User: What surface does this 63-residue minibinder cover on Drosophila melanogaster probable Ufm1-specific protease 1?

Target: MAAEKCAEEFGDSSAASLKIVPKDYAYPLLEDPQGALTTPTEGGRTLVTRGGFNYFHYGCDGHQDAGWGCGYRTLQSAISWIQRRQGSSGHVPSIREIQQILVAIGDKGPEFVGSRDWIGTLEEFYVIDVLHQVPCKILHAKELSSDEILGELRSYFEKYQGFVAMGGLSDTASKAITGYHCSARGRIFLQVVDPHFVGVPSSRQHLIDLGYVRWVPVDEFAGSTYNLCLILQP

Starting binder: MGDFTVSANPGMYAVIDPPFPESVPNTLEERREYVREIKAVMAAARAEFERLDAEARRRARRR

In silico complex, binder last:
Amino acid sequence: MAAEKCAEEFGDSSAASLKIVPKDYAYPLLEDPQGALTTPTEGGRTLVTRGGFNYFHYGCDGHQDAGWGCGYRTLQSAISWIQRRQGSSGHVPSIREIQQILVAIGDKGPEFVGSRDWIGTLEEFYVIDVLHQVPCKILHAKELSSDEILGELRSYFEKYQGFVAMGGLSDTASKAITGYHCSARGRIFLQVVDPHFVGVPSSRQHLIDLGYVRWVPVDEFAGSTYNLCLILQP
Amino acid sequence: MGDFTVSANPGMYAVIDPPFPESVPNTLEERREYVREIKAVMAAARAEFERLDAEARRRARRR
Repeated sequence: MAAEKCAEEFGDSSAASLKIVPKDYAYPLLEDPQGALTTPTEGGRTLVTRGGFNYFHYGCDGHQDAGWGCGYRTLQSAISWIQRRQGSSGHVPSIREIQQILVAIGDKGPEFVGSRDWIGTLEEFYVIDVLHQVPCKILHAKELSSDEILGELRSYFEKYQGFVAMGGLSDTASKAITGYHCSARGRIFLQVVDPHFVGVPSSRQHLIDLGYVRWVPVDEFAGSTYNLCLILQP
Repeated sequence: MGDFTVSANPGMYAVIDPPFPESVPNTLEERREYVREIKAVMAAARAEFERLDAEARRRARRR
């Protein structure tokens, strides 16, 4: 039987641009960064991401992306979640590999690979579609705190207990929404995981104390437009 | 590819909504065509939302 061990060599540049290779992070990436959060109020209803994911953040793999890379880091955390939900044995793509995928599928021109250009929720959907064939619902939320958008998020967490990528149009910042809480008095909070941390987190509590992982009352989102990628992974 | 739904307001909704197309694109050319289609749908949805929002603002000013 012929040996099938040629996959490690670089082949055709199109094929190489879709190949996701193992990564060697400088430290074991923190798992389930939201796991030490307590609920924001007593009582009420809490729905959170089911399963787990790794916390990706600025510089976590040696790529110095502070200021532009948050969309890639949110996507990497989302992919780690999808992979755990699917039981798949793949690797989370690097920033460079994400850029190569977007070029290969015609979303970006070849100059995008190696650039410091950020990505938004539509690019995140394209990568998830290519790698995992998971549908996403994309919402352009003129007012995140509106009843209509909050209803979409509640229904999503009820059905999927999944992972939402959020991008702010005014600040271009990307974060994850990993939970929904409604207090007994009807006040709504979203659980946010923020990839803008630089350094090595010593614990889940370290990120919470610094404000990178927290429950955010929805009033704080008022007056700003967001794009949301609701990942429909069961 | 598959059908897309556009919904306008107050939370404009892009359109990649279940059920997803029965066939998943398999080739790079099929995935490029899917990306072009999605971009066109998103651009149309945004343009329609902006038209409706501008009309609503004009009506509010006249009243």

Expert: The site in question combines an exposed strand with neighbouring helices and loops, mixing hydrophobic patches with charged side chains. The starting binder has no reliable placement on it. Every structure and binding effect here is computed, not measured.

User: Is G11A/V24E/F49Y worth making?

Expert: Not for binding; little change is expected. Two substitutions sit in binder loops and F49Y is in its helix. The binder remains unsettled, leaving no contacts to interpret, and the starting design stays the current lead.

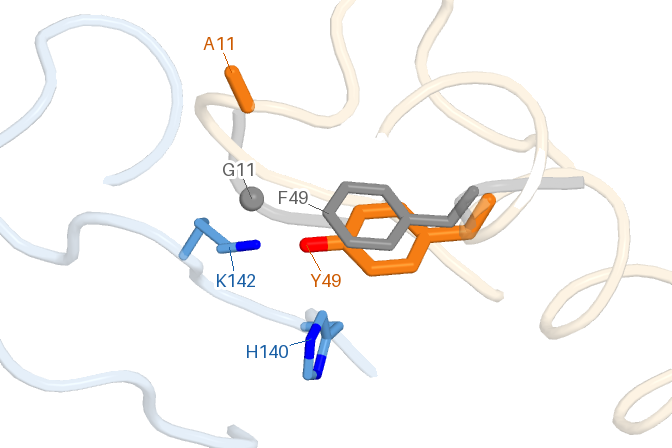
G11A and F49Y near target H140 and K142, with old side chains gray, new ones orange and target residues blue. Here and below, any dashes link polar atoms that lie close in one sampled model; only those that persist from model to model count as bonds in the text.

User: How would you categorise M12Y/A14H/V35L?

Expert: As affinity-reducing, by prediction, so it is dropped. It enlarges two side chains on the binder's second strand and one on its helix. Neither design docks reliably, so the cause is unclear.

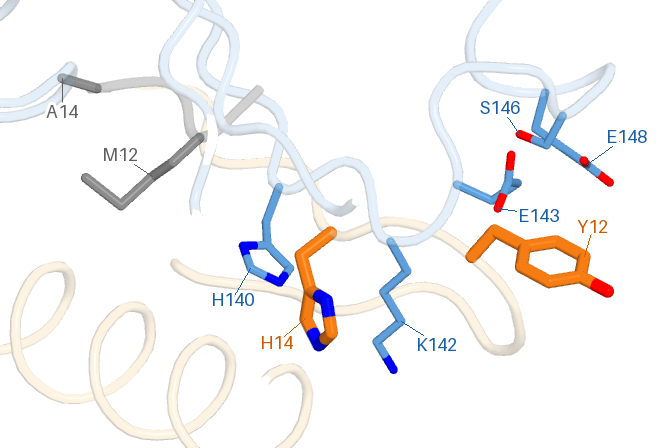
M12Y and A14H near target H140, K142 and E148.

User: Is N9S a gain or a loss?

Expert: A predicted gain, making it the current lead. The binder now takes a definite position, with serine on its first strand grazing target E148. A shorter polar side chain may fit better there, though so faint a contact hardly explains the result.

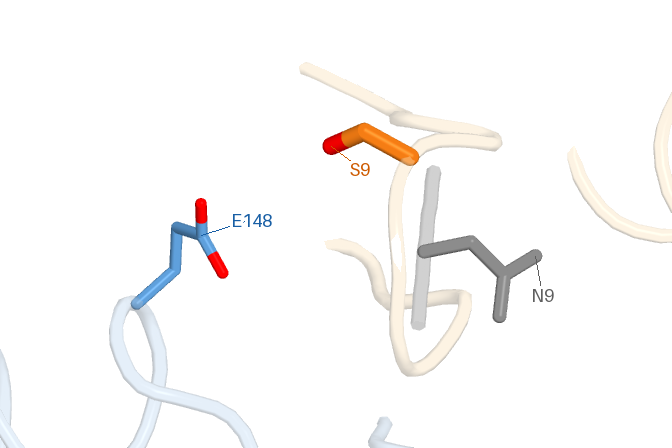
N9S beside target E148.

User: After A14F/D17E/K39Y, how does the binder compare with the current lead?

Expert: It is predicted to bind far worse, with no dependable placement. In the lead, binder A14 pairs backbones with target H140, binder D17 brushes target K137, and helical K39 forms a salt bridge with target D107. Losing that charge or crowding the strand could be responsible.

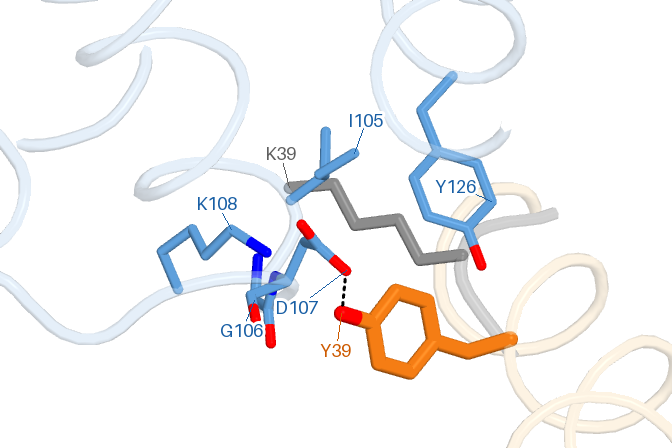
K39Y near target D107 and Y126.

User: Would switching to F4Y/P10A/Y13G improve things?

Expert: No, a large setback is predicted, and the binder no longer settles. Its loop residues F4 and P10 have little or no target contact in the lead, whereas Y13 rests against target A141, E148 and I149. Glycine removes that ring and may loosen the strand, but its effect is not isolated.

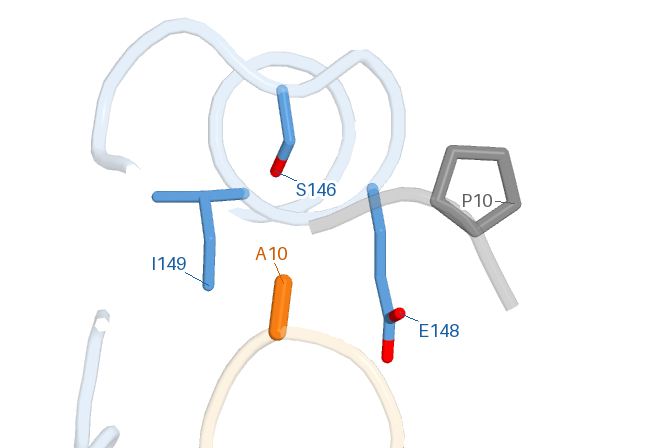
P10A near target S146, E148 and I149.

User: Is L28N tolerated without loss of affinity?

Expert: No, predicted affinity drops. Leucine on the binder's helix lies against target D12 and A104. Asparagine instead hydrogen-bonds to the target's D12 backbone and touches its A16. Although binder D17 gains a salt bridge with target K137, the helix's far end loses packing against target H140 and K142. Leucine may help seat the whole helix.

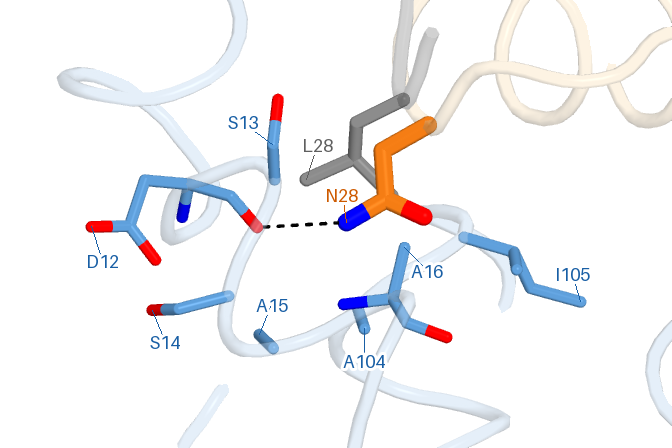
L28N among target D12, A16 and A104.

User: I'm thinking about K39Q. Worth it?

Expert: Probably not; binding is predicted to fall sharply. Lysine pairs with target D107 and leans on target Y126, while the glutamine candidate finds no reliable position. Glutamine is long and polar but neutral, suggesting that the positive charge matters.

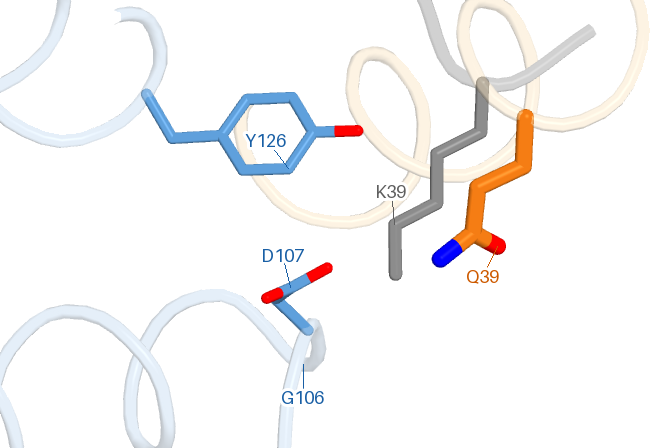
K39Q beside target D107 and Y126.

User: Which category does S9R/M12R/F20W fall into?

Expert: Strongly affinity-reducing in the prediction, with docking now uncertain. In the lead, binder S9 grazes target E148, binder M12 pairs backbones with target K142 and rests against it, and binder F20 touches target P135. Arginines may be repelled by that lysine, or tryptophan may crowd the loop.

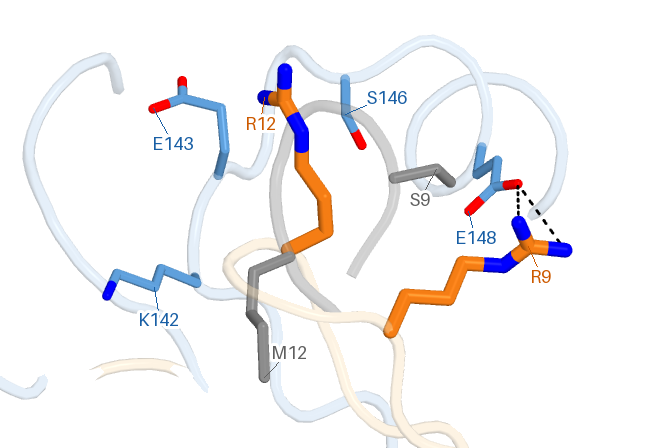
M12R and S9R near target K142 and E148.

User: Do you see M12Q/Y13N/A14H as a gain or a loss?

Expert: Seemingly a large loss, as modelled, with no settled placement. In the lead, this stretch of strand makes backbone hydrogen bonds to target H140 and K142, and its tyrosine contacts target I149. More polar side chains could keep those bonds in principle, but may weaken the packing that supports them.

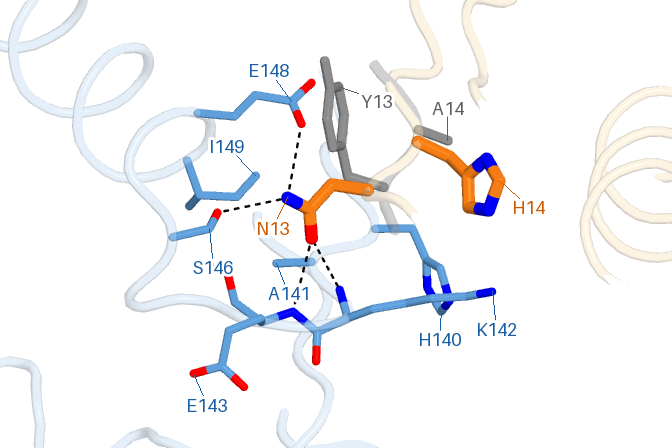
Y13N and A14H near target H140, K142 and I149.

User: How does I16N compare with the current lead?

Expert: It is predicted to bind far better and becomes the current lead, retaining N9S. Isoleucine packs against target I138 and pairs with its backbone; asparagine lies against target K137 instead. Binder A14 gains contact with target L139, and binder P19 with target P135. The benefit may come from the strand sliding into a better alignment, even though binder D17 now approaches the similarly charged target D129.

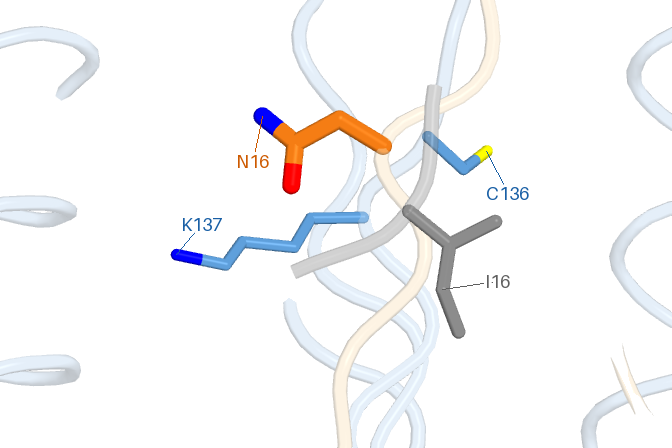
I16N beside target C136 and K137.

User: Would swapping to D17V/R31L/I38F be an improvement?

Expert: No, a lateral change is predicted, and the lead stands. D17V removes the like-charge pairing with target D129, while R31L gives up a salt bridge to that same residue. On the helix, I38F keeps contact with target F125 and Y126 and adds target L122 and I138. Gains and losses may cancel.

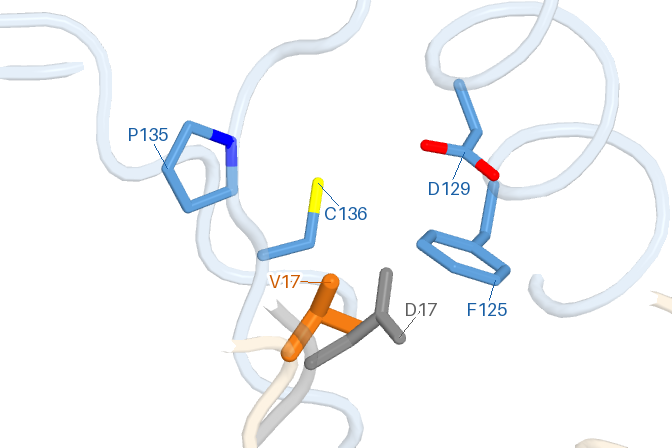
D17V near target F125, D129 and P135.

User: Does affinity survive F49R?

Expert: No, a loss is expected. Phenylalanine on the binder's helix rests against target H140 and K142. Arginine gives up that packing and brings a positive charge close to the lysine, which probably outweighs new contacts with target E9 and F10 elsewhere.

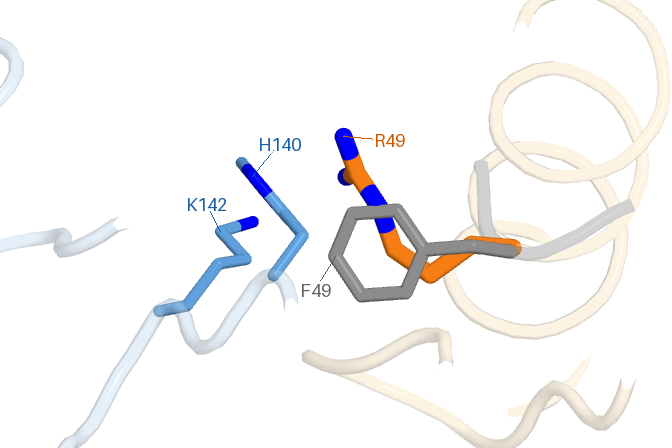
F49R beside target H140 and K142.

User: Is D17N/E22P/E50D worth trying?

Expert: Probably, yes. A large gain is predicted, and all three substitutions join the current lead. Binder N17 keeps the packing against target F125 and backbone pairing with target C136, adds a hydrogen bond to that backbone, and removes the negative charge near target D129. That is a plausible cause, since binder positions 22 and 50 make no lasting target contact, but they could contribute indirectly.

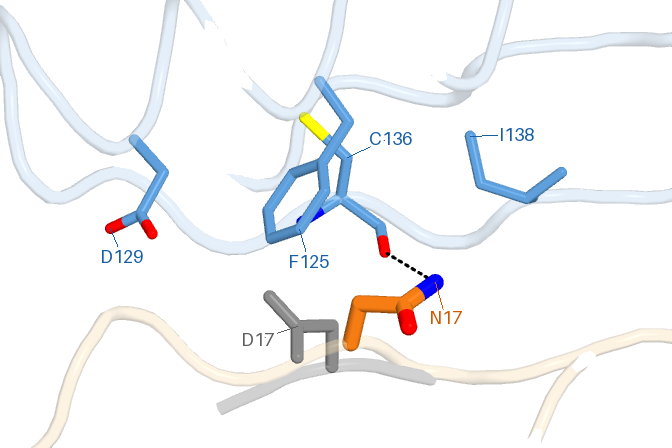
D17N near target F125, D129 and C136.

User: How would you classify P10Q/G11Y/V35Y?

Expert: As strongly affinity-reducing, by computation; the binder loses its defined position. In the lead, its P10 brushes target K142 and its G11 bonds to that residue's backbone, while helical V35 nestles among target I105, D107 and Y126. Replacing proline and glycine may distort the turn, and tyrosine may overfill the valine's space.

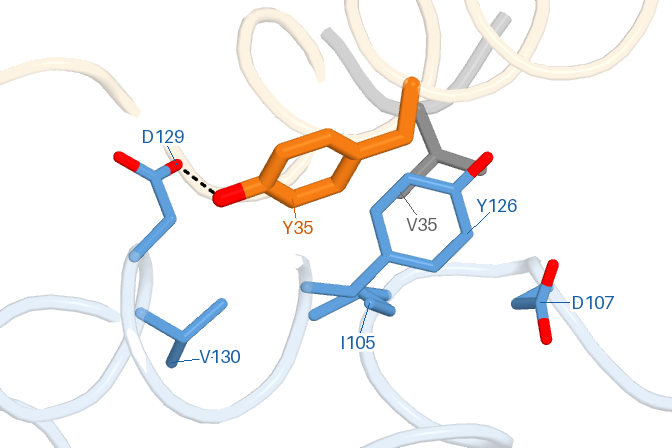
V35Y among target I105, D107 and Y126.

User: Is the reversion N16I a gain or a loss?

Expert: A predicted loss, so asparagine stays. It only skims target C136, K137 and L232, whereas isoleucine packs against target K137, so local contacts do not explain the preference. Still, both comparisons at this position favor asparagine.

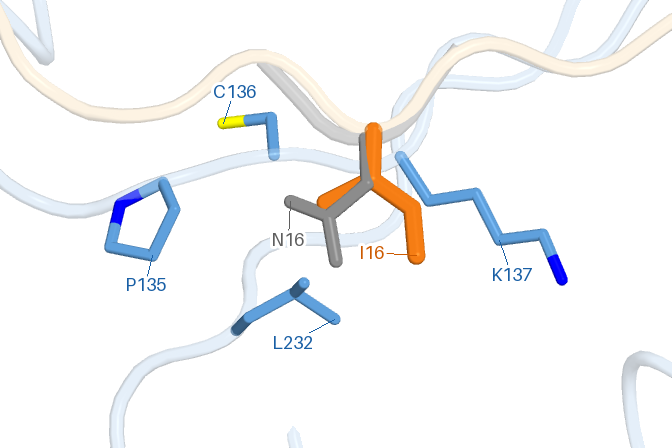
N16I near target C136, K137 and L232.

User: Following P19A, how does binding compare?

Expert: It is modelled as worse than in the current lead. The binder's loop proline lies against target Q133 and P135, while alanine only grazes target F125 and D129. Binder N17 also trades target F125 for P135. Proline's rigid ring may both supply contact and hold the end of the strand in place.

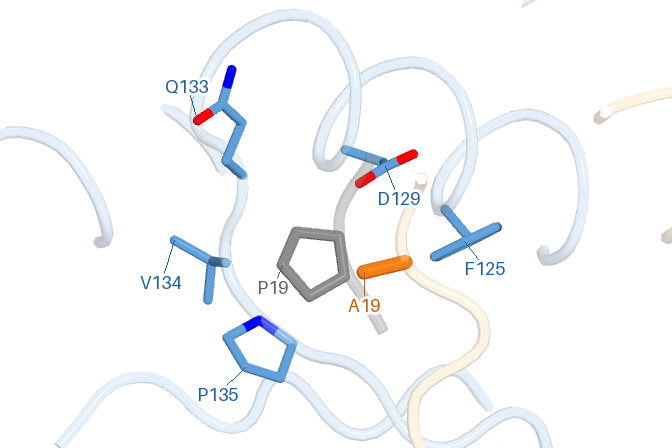
P19A near target F125, Q133 and P135.

User: Would replacing the current lead with the R31F candidate help?

Expert: No, a large setback is predicted. Both side chains reach from the helix to target I105 and V130, but only arginine forms a salt bridge with target D129. Phenylalanine adds target S14 and L18, while the binder's strand loses packing against target K137 and L139. The earlier candidate containing R31L also lacks the bridge yet holds level, so ring bulk may matter here, or that candidate's other substitutions may compensate.

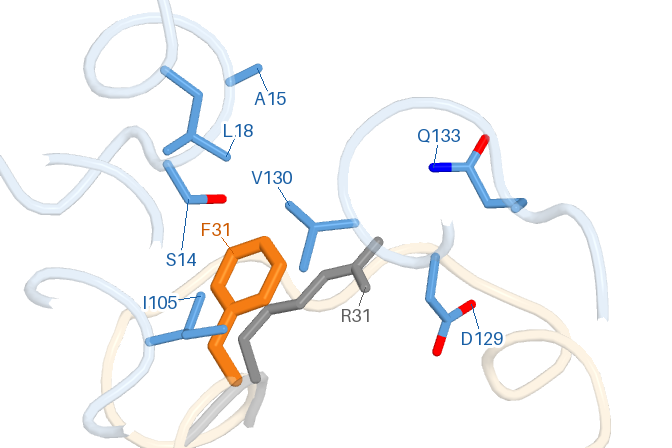
R31F among target I105, D129 and V130.

User: Which design comes out best overall?

Expert: The one carrying N9S/I16N/D17N/E22P/E50D, which has a confidently modelled interface and is predicted to bind far better than the start.

Final binder: MGDFTVSASPGMYAVNNPPFPPSVPNTLEERREYVREIKAVMAAARAEFDRLDAEARRRARRR

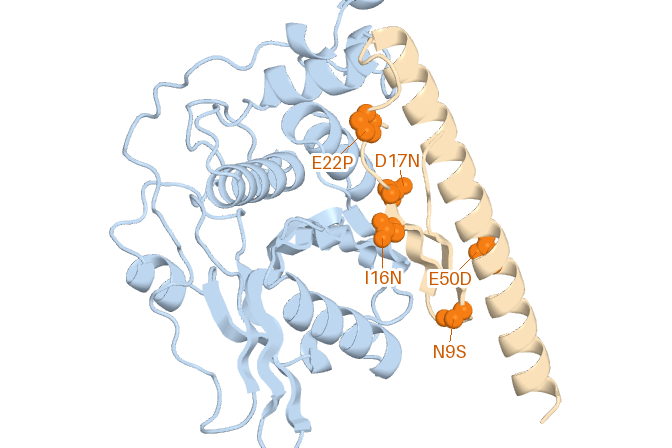
The final complex, with the target pale blue, the binder pale orange and side chains that differ from the start as orange spheres.

User: What does this target want from a binder?

Expert: The predictions favor a strand paired with the target's own, joining the backbones of binder G11, Y13, V15 and N17 to target K142, H140, I138 and C136, respectively. Around it, they favor a small serine at binder position 9, hydrogen-bonded to target E148, asparagine at 16 and proline at 19. A neutral residue at 17 appears to suit nearby target D129, though that substitution is never isolated.

Along the binder's helix, they favor positive side chains at 31 and 39, facing target D129 and D107, with leucine at 28 and an aromatic ring at 49. Binder V35, I38 and M42 supply hydrophobic cover over target I105, L122, F125 and Y126.

They argue against neutralising binder K39, putting phenylalanine at 31 or asparagine at 28, and adding positive charge at 49 beside target K142. Reworking binder positions 10 to 14 also looks risky, though that evidence comes only from combined substitutions.